# A nanobody against a Pseudovibrio phage tail assembly protein

A proline set within a helix marked the site on the target, a phage tail assembly protein from Pseudovibrio. Two leucines of the starting nanobody rested against its ring. Nothing here was measured: structures and outcomes alike were computed predictions.

Target sequence: MNQITVKLQVPVEHDGRTYNELVFREPTVADMITAEKFEKETLESNAVLLAAMADVSLPVIKRLKVYDYNACDTLTVPLFLPPDKRPGEGEDPNVEAVTEKP

Starting nanobody: EVQLVESGGGLVQPGGSLTLSCAASGFTSIPDLTAWYRQAPGKKRELVAGITKADYTGYMDSVKGRFTISRDNAKNSVYLQMNSLRAEDTAVYYCAAIVRLGPRPGDVEDYWGQGTLVTVSS

Modelled complex:
């Protein structure tokens, strides 16, 4: 299972613990559903998603300095991408995902 | 045309060191994230390390403390310094550049190099 560790420039203290780094796992649909219970496409909903991926409480993410938050947000992007094709399997046949909104 | 070219792979003894290079061309600006991945025979490709355009870095647990990712903007290149190499580090290493197309994490365009083989012989 892919994980990435992000070392924080400024450690976060919460509930008697000090966080010097955060370890993010691949998100699940459950994590995204949890985040979407908040207003969509807001800073808070994205912070909820990151907290779920790091298995920490939301205040830990909310107490990050902005530059540490941005680092976490960017460095975790690869965890949202589908598993890649093996090298040498480059051009698959036309496989199109058709998505329509109601 | 955007291109990423890896170099620096080779045969090395256990405990040895190698530096991988990823030279980028054709980008209009520094990518949001440049990352190294590796794929060992019969295994899925895995994220190894990443560096943001603001020079923040992240590492997979098994390489933390042994590998260092860095960037030289003057040369449009990203490096992976690999120390204390082990047989399990044997893989084809790929450089990837990720450009965000919007605020959503999956809304990206990604670019890949051809890979460079690292063999740690025992």

Each candidate was made by mutating the running best, initially this nanobody.

## The loops around target P78

The L33H+P105I variant looked, in prediction, like a worse binder than the running best. Binder L33 in CDR1 had packed against target P78, and P105 in CDR3 against target F80. The candidate could not be placed reliably, leaving open which nonpolar contact mattered.

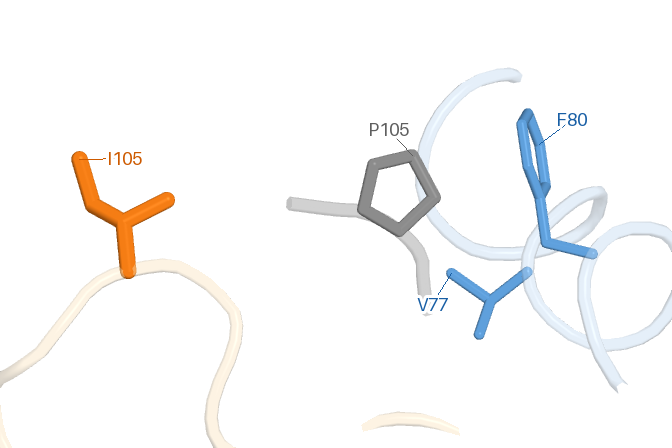
P105I overlaid on the earlier pose, with the old side chain gray, the new one orange, and target V77 and F80 blue. The close-ups each come from a single predicted structure, whose polar contacts are dashed; the discussion ignores those that don't recur across predictions.

R100E left predicted affinity essentially flat. This CDR3 arginine had formed a salt bridge with target D73 and leaned on target V77, whereas glutamate only grazed target T74 and V77. Tolerance of a charge reversal suggested that the bridge contributed little.

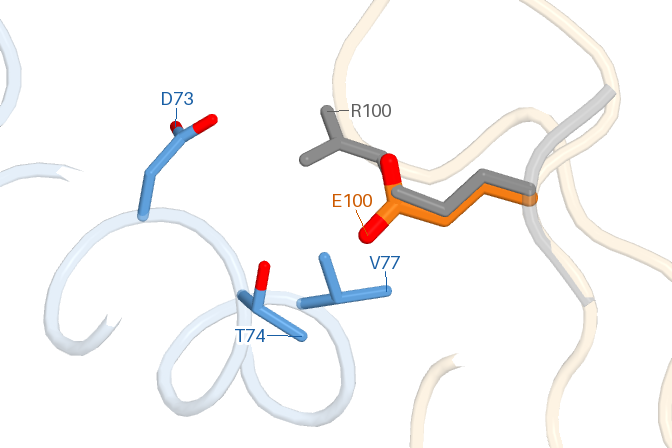
R100E beside target D73, T74 and V77.

In this binder, Y56T+R104L reduced predicted binding, and no dependable pose emerged. Binder Y56 in CDR2 had lain against target Q9, Y67 and A71, while R104 in CDR3 paired with target E41. Losing either the ring or the charge could have been responsible.

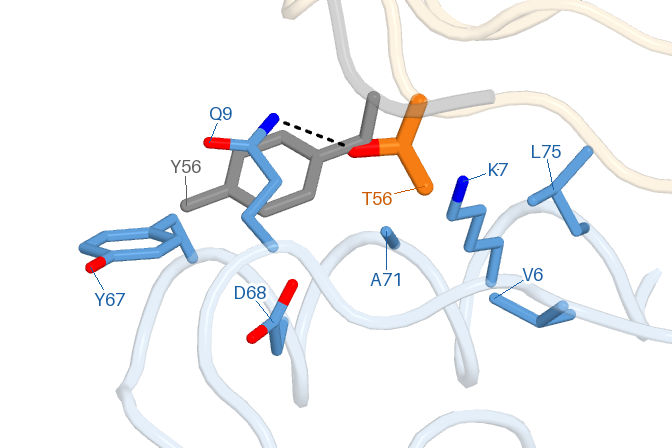
Y56T beside target Q9, Y67 and A71.

Swapped into the running best, T52H+R100N severely impaired modelled binding and left the pose uncertain. Binder T52 in CDR2 had fitted against target T74 and L75. Since position 100 had already tolerated losing arginine, crowding by histidine seemed the likelier cause.

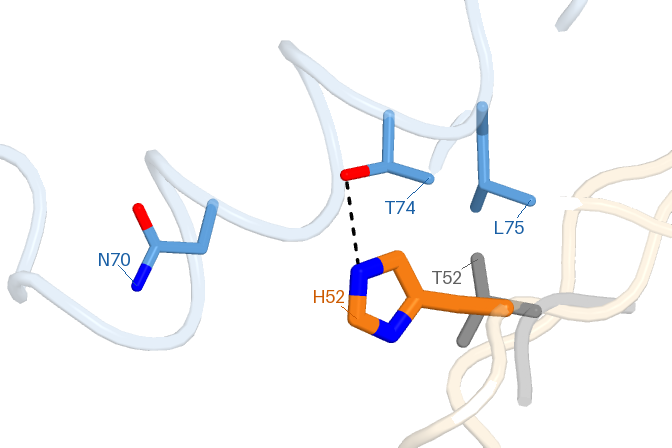
T52H beside target N70, T74 and L75.

The Y59M+R104K variant brought no clear predicted gain or loss. Binder Y59 in CDR2 had shared a backbone hydrogen bond with target T5; methionine merely brushed target I4 and T5, while binder D61 gained a hydrogen bond to the latter. Lysine did not maintain the bridge to target E41, which therefore appeared dispensable.

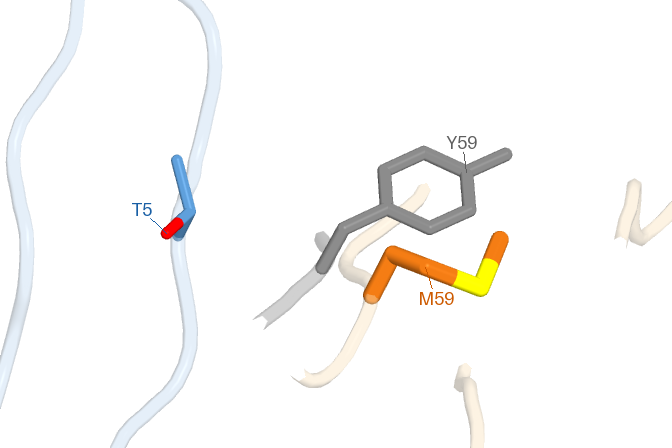
Y59M beside target T5.

The L33I+R104G variant looked like a far worse binder in the model, with no trustworthy placement. Isoleucine branches closer to the backbone than leucine and may have fitted target P78 poorly, while glycine may have loosened CDR3. The two effects could not be separated.

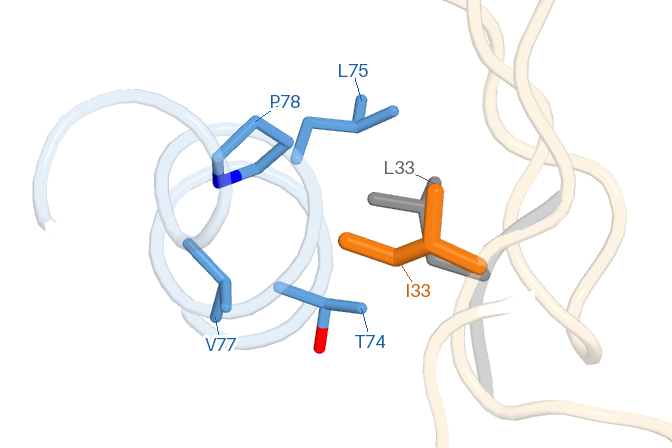
L33I overlaid on the earlier pose, near target L75 and P78.

## The CDR3 stem and the CDR2 flank

E109I+D110L raised predicted affinity and became the running best. Neither acidic CDR3 residue had held a steady contact. Isoleucine still made none, leucine lightly touched target L81, N94 and V95, and binder P105 gained packing against target V77. Removing negative charge or resettling the loop may have helped, but neither mutation was tested alone.

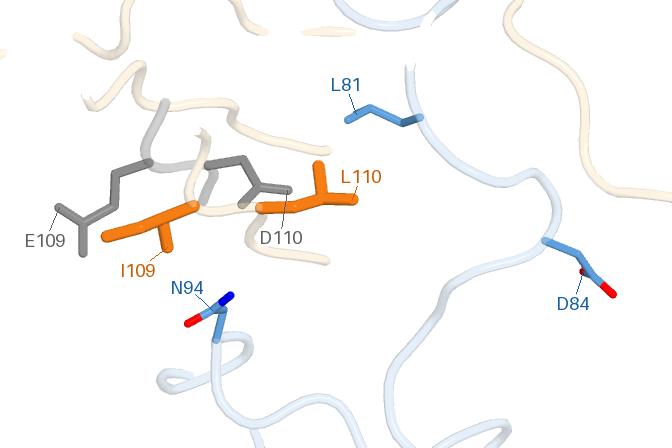
E109I+D110L near target L81, D84 and N94.

In this new background, T52H+G58M sharply reduced predicted binding, leaving no reliable pose. Binder G58 in CDR2 had just reached target I4, T5 and L75, and binder T52 also met that leucine. Both mutations added bulk where space was probably scarce.

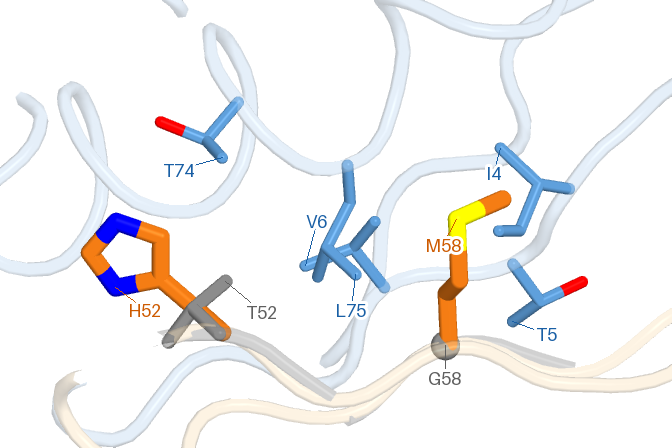
T52H+G58M overlaid on the earlier pose, near target I4, T5, T74 and L75.

Introducing G58A+L110H greatly impaired computed binding, and the model could not settle on a complex. Alanine added only a methyl group near target I4 and L75, while histidine put a polar ring where leucine had skimmed target L81. Either might have disturbed the fit.

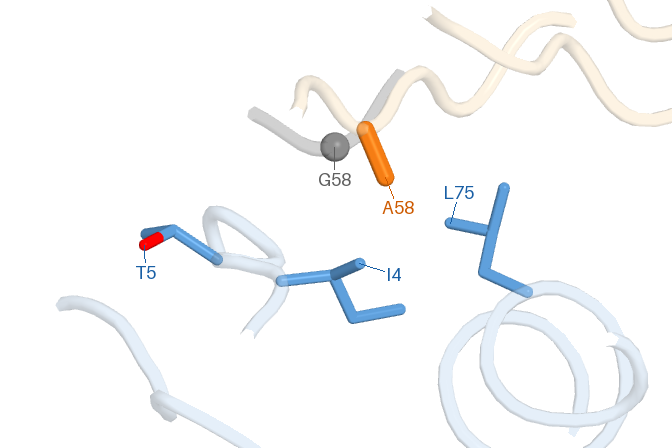
G58A beside target I4, T5 and L75.

The L110E variant offered neither gain nor loss in predicted binding, so leucine stayed. The pose shifted, glutamate packed against target L81, and binder P105 lost its packing on target V77. Position 110 apparently did not require a hydrophobic residue.

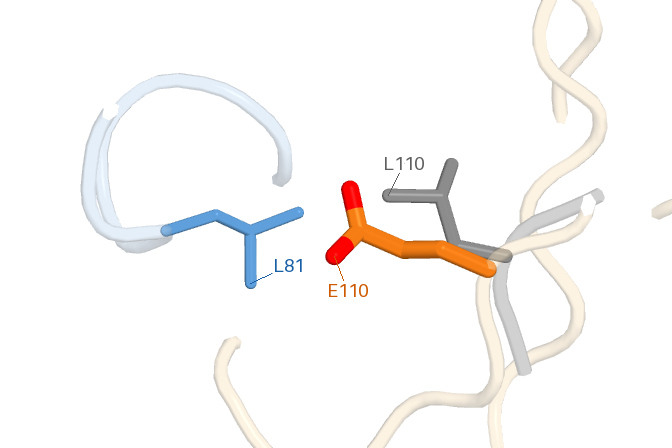
L110E beside target L81.

The R100I variant was predicted to bind about as well as the running best. Isoleucine gave up the bridge to target D73 and scarcely reached target T74 and V77. Binder W112 gained packing on target P93 as binder P105 lost it on target V77. Again, the bridge seemed optional.

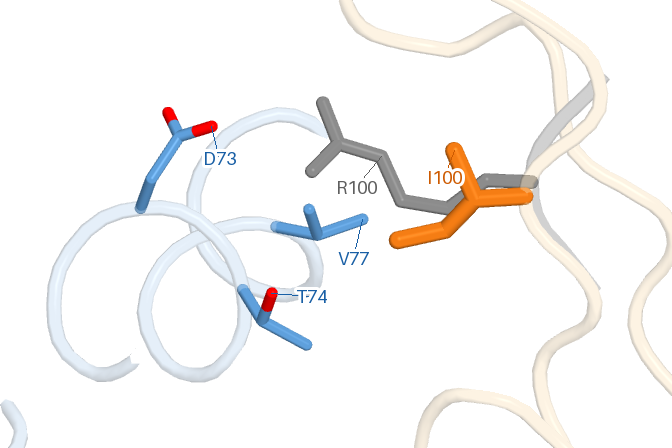
R100I beside target D73, T74 and V77.

## The helical face and its rim

L33S+T52S sent predicted affinity steeply down, with no convincing pose. The original side chains had covered target P78, T74 and L75. Small, polar serines offered less nonpolar surface, a plausible cause of the loss, although the share of each remained unknown.

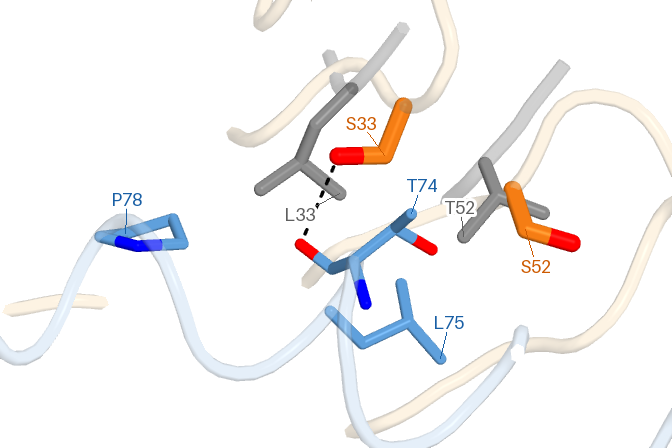
L33S+T52S beside target T74, L75 and P78.

In this binder, Y111L greatly reduced modelled binding and left the placement unresolved. The CDR3 tyrosine had only grazed target N94 and E96, so its contacts did not explain the result. Its ring may have supported the loop's shape.

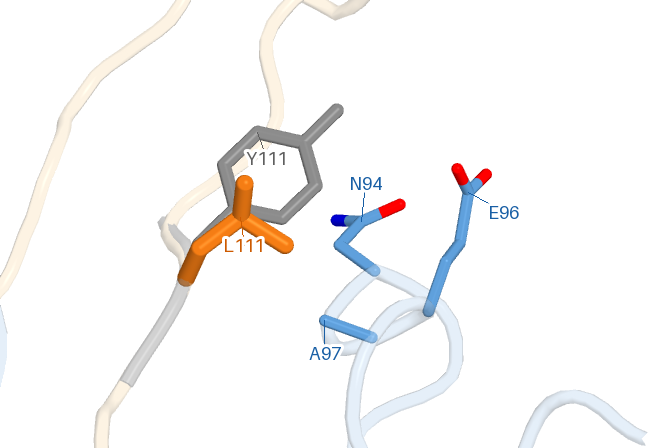
Y111L overlaid on the earlier pose, near target N94, E96 and A97.

Swapped into the running best, Y56I+L110D badly impaired predicted binding, and no credible pose remained. Isoleucine removed the ring lying against target Q9, Y67 and A71, while aspartate restored the starting residue near target L81. Because position 110 had tolerated glutamate, suspicion fell mainly on the missing ring.

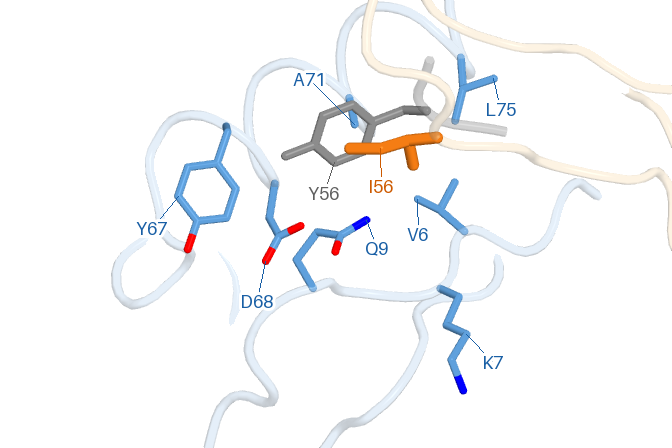
Y56I beside target Q9, Y67 and A71.

The T52D+R100I variant scarcely changed expected binding and was not kept. Aspartate retained packing on target T74 but not L75, and isoleucine rested on target V77 without the salt bridge. Binder Y56 gained a hydrogen bond to target D68, while binder P105 lost its packing on target V77. Position 52 could thus accept a short charged residue, at least in this pairing.

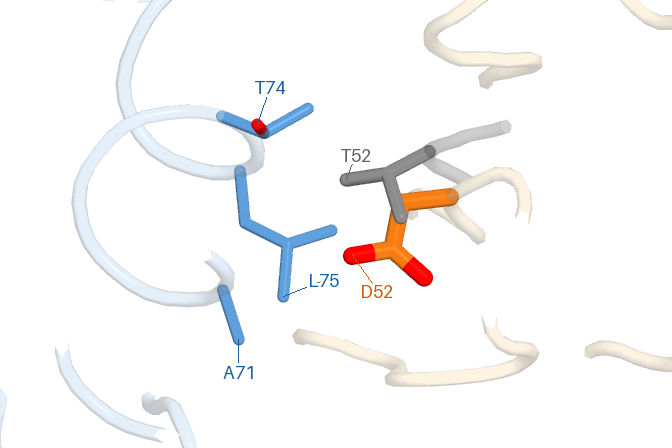
T52D beside target A71, T74 and L75.

## The target strand and neighboring helices

The G58L variant looked like a far worse binder in prediction and could not be positioned with confidence. Glycine, which has no side chain, had sat close to target I4 and T5 on the strand and L75 on the helix. Leucine probably did not fit that gap.

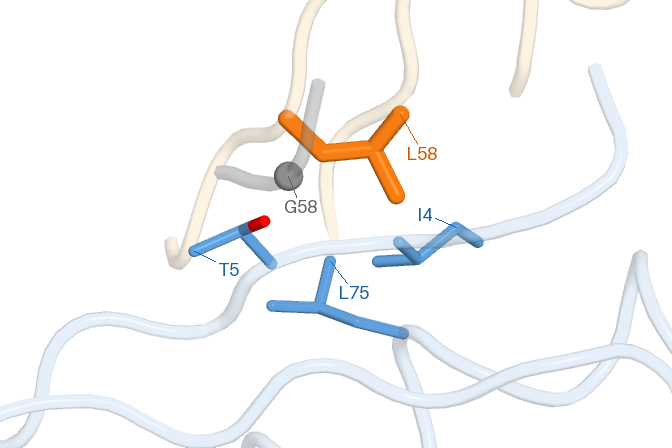
G58L beside target I4, T5 and L75.

G58T drove predicted affinity far down, again without a dependable pose. Even a smaller, polar side chain was not accommodated near target I4, T5 and L75. Together with the methionine, alanine and leucine candidates, this suggested a need for glycine's small size or backbone freedom.

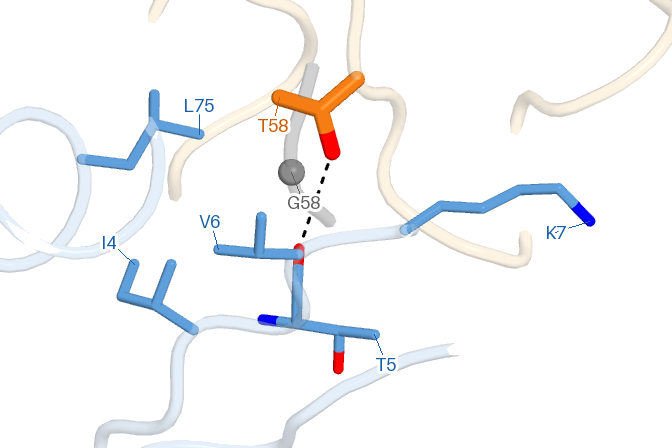
G58T beside target I4, T5, V6 and L75.

In this binder, Y56F boosted predicted binding and was carried forward. The pose shifted, but phenylalanine met the same target residues as tyrosine: Q9, Y67 and A71. Those contacts alone did not explain the gain. Unlike threonine and isoleucine, phenylalanine preserved the ring, and shedding the hydroxyl may have made it easier to bury.

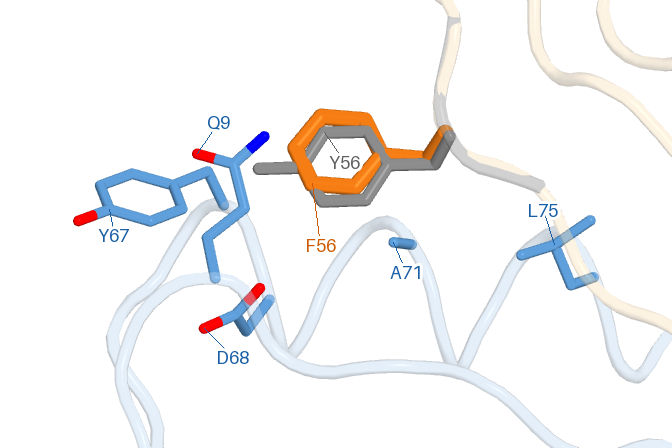
Y56F beside target Q9, Y67, D68 and A71.

Added to the running best, I98Y+Y111W strengthened computed binding and was kept. In CDR3, binder I98 had packed against target P78; tyrosine retained that contact and extended to target L81. Binder Y111 by then had no steady contact, whereas tryptophan lay against target N94. The larger aromatic side chains plausibly widened the interface, though neither could be credited alone.

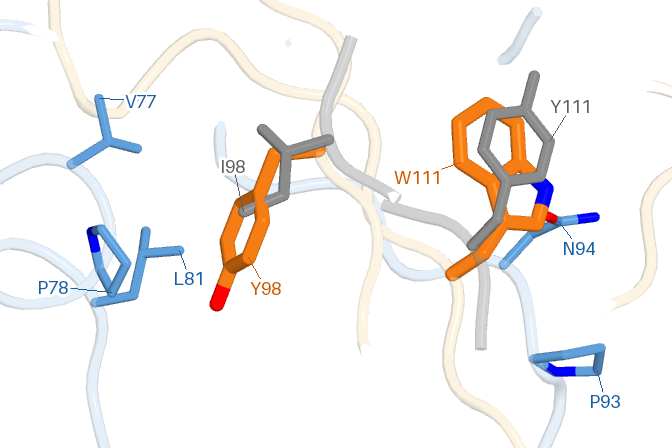
I98Y+Y111W near target P78, L81 and N94.

## The whole interface

The overall best design carried Y56F+I98Y+E109I+D110L+Y111W. It was predicted to bind far better than the starting nanobody, through a confidently modelled interface.

Final nanobody: EVQLVESGGGLVQPGGSLTLSCAASGFTSIPDLTAWYRQAPGKKRELVAGITKADFTGYMDSVKGRFTISRDNAKNSVYLQMNSLRAEDTAVYYCAAYVRLGPRPGDVILWWGQGTLVTVSS

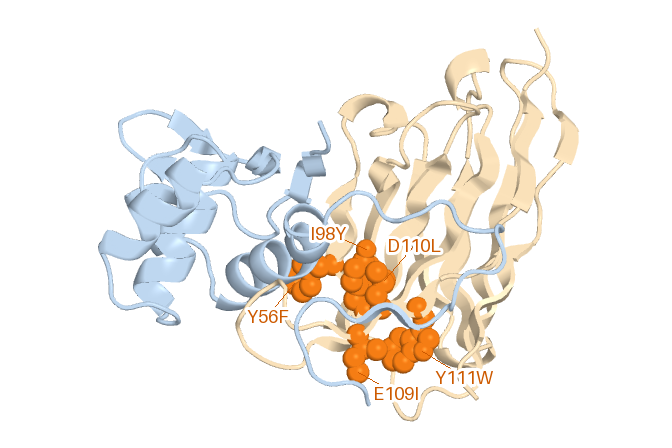
The final complex, with the target pale blue, the binder pale orange, and side chains that differ from the start as orange spheres.

The predictions favored nonpolar cover for target L75, P78 and L81, supplied by binder L33, framework L47 and Y98, with compact T52 alongside and P105 against target V77 and F80. They favored an aromatic ring at binder position 56, preferably phenylalanine, and glycine at 58, next to the backbone hydrogen bond between binder Y59 and target T5. In the CDR3 stem they favored an aromatic residue at 111 and the I109 and L110 pair, although glutamate also served at 110.

The salt bridges from binder R100 and R104 appeared replaceable. The changes to avoid, according to the predictions, were adding a side chain at 58 and removing the ring at 111. On the weaker evidence of paired mutations, they also included removing the ring at 56, placing histidine at 52, and replacing the leucine at 33.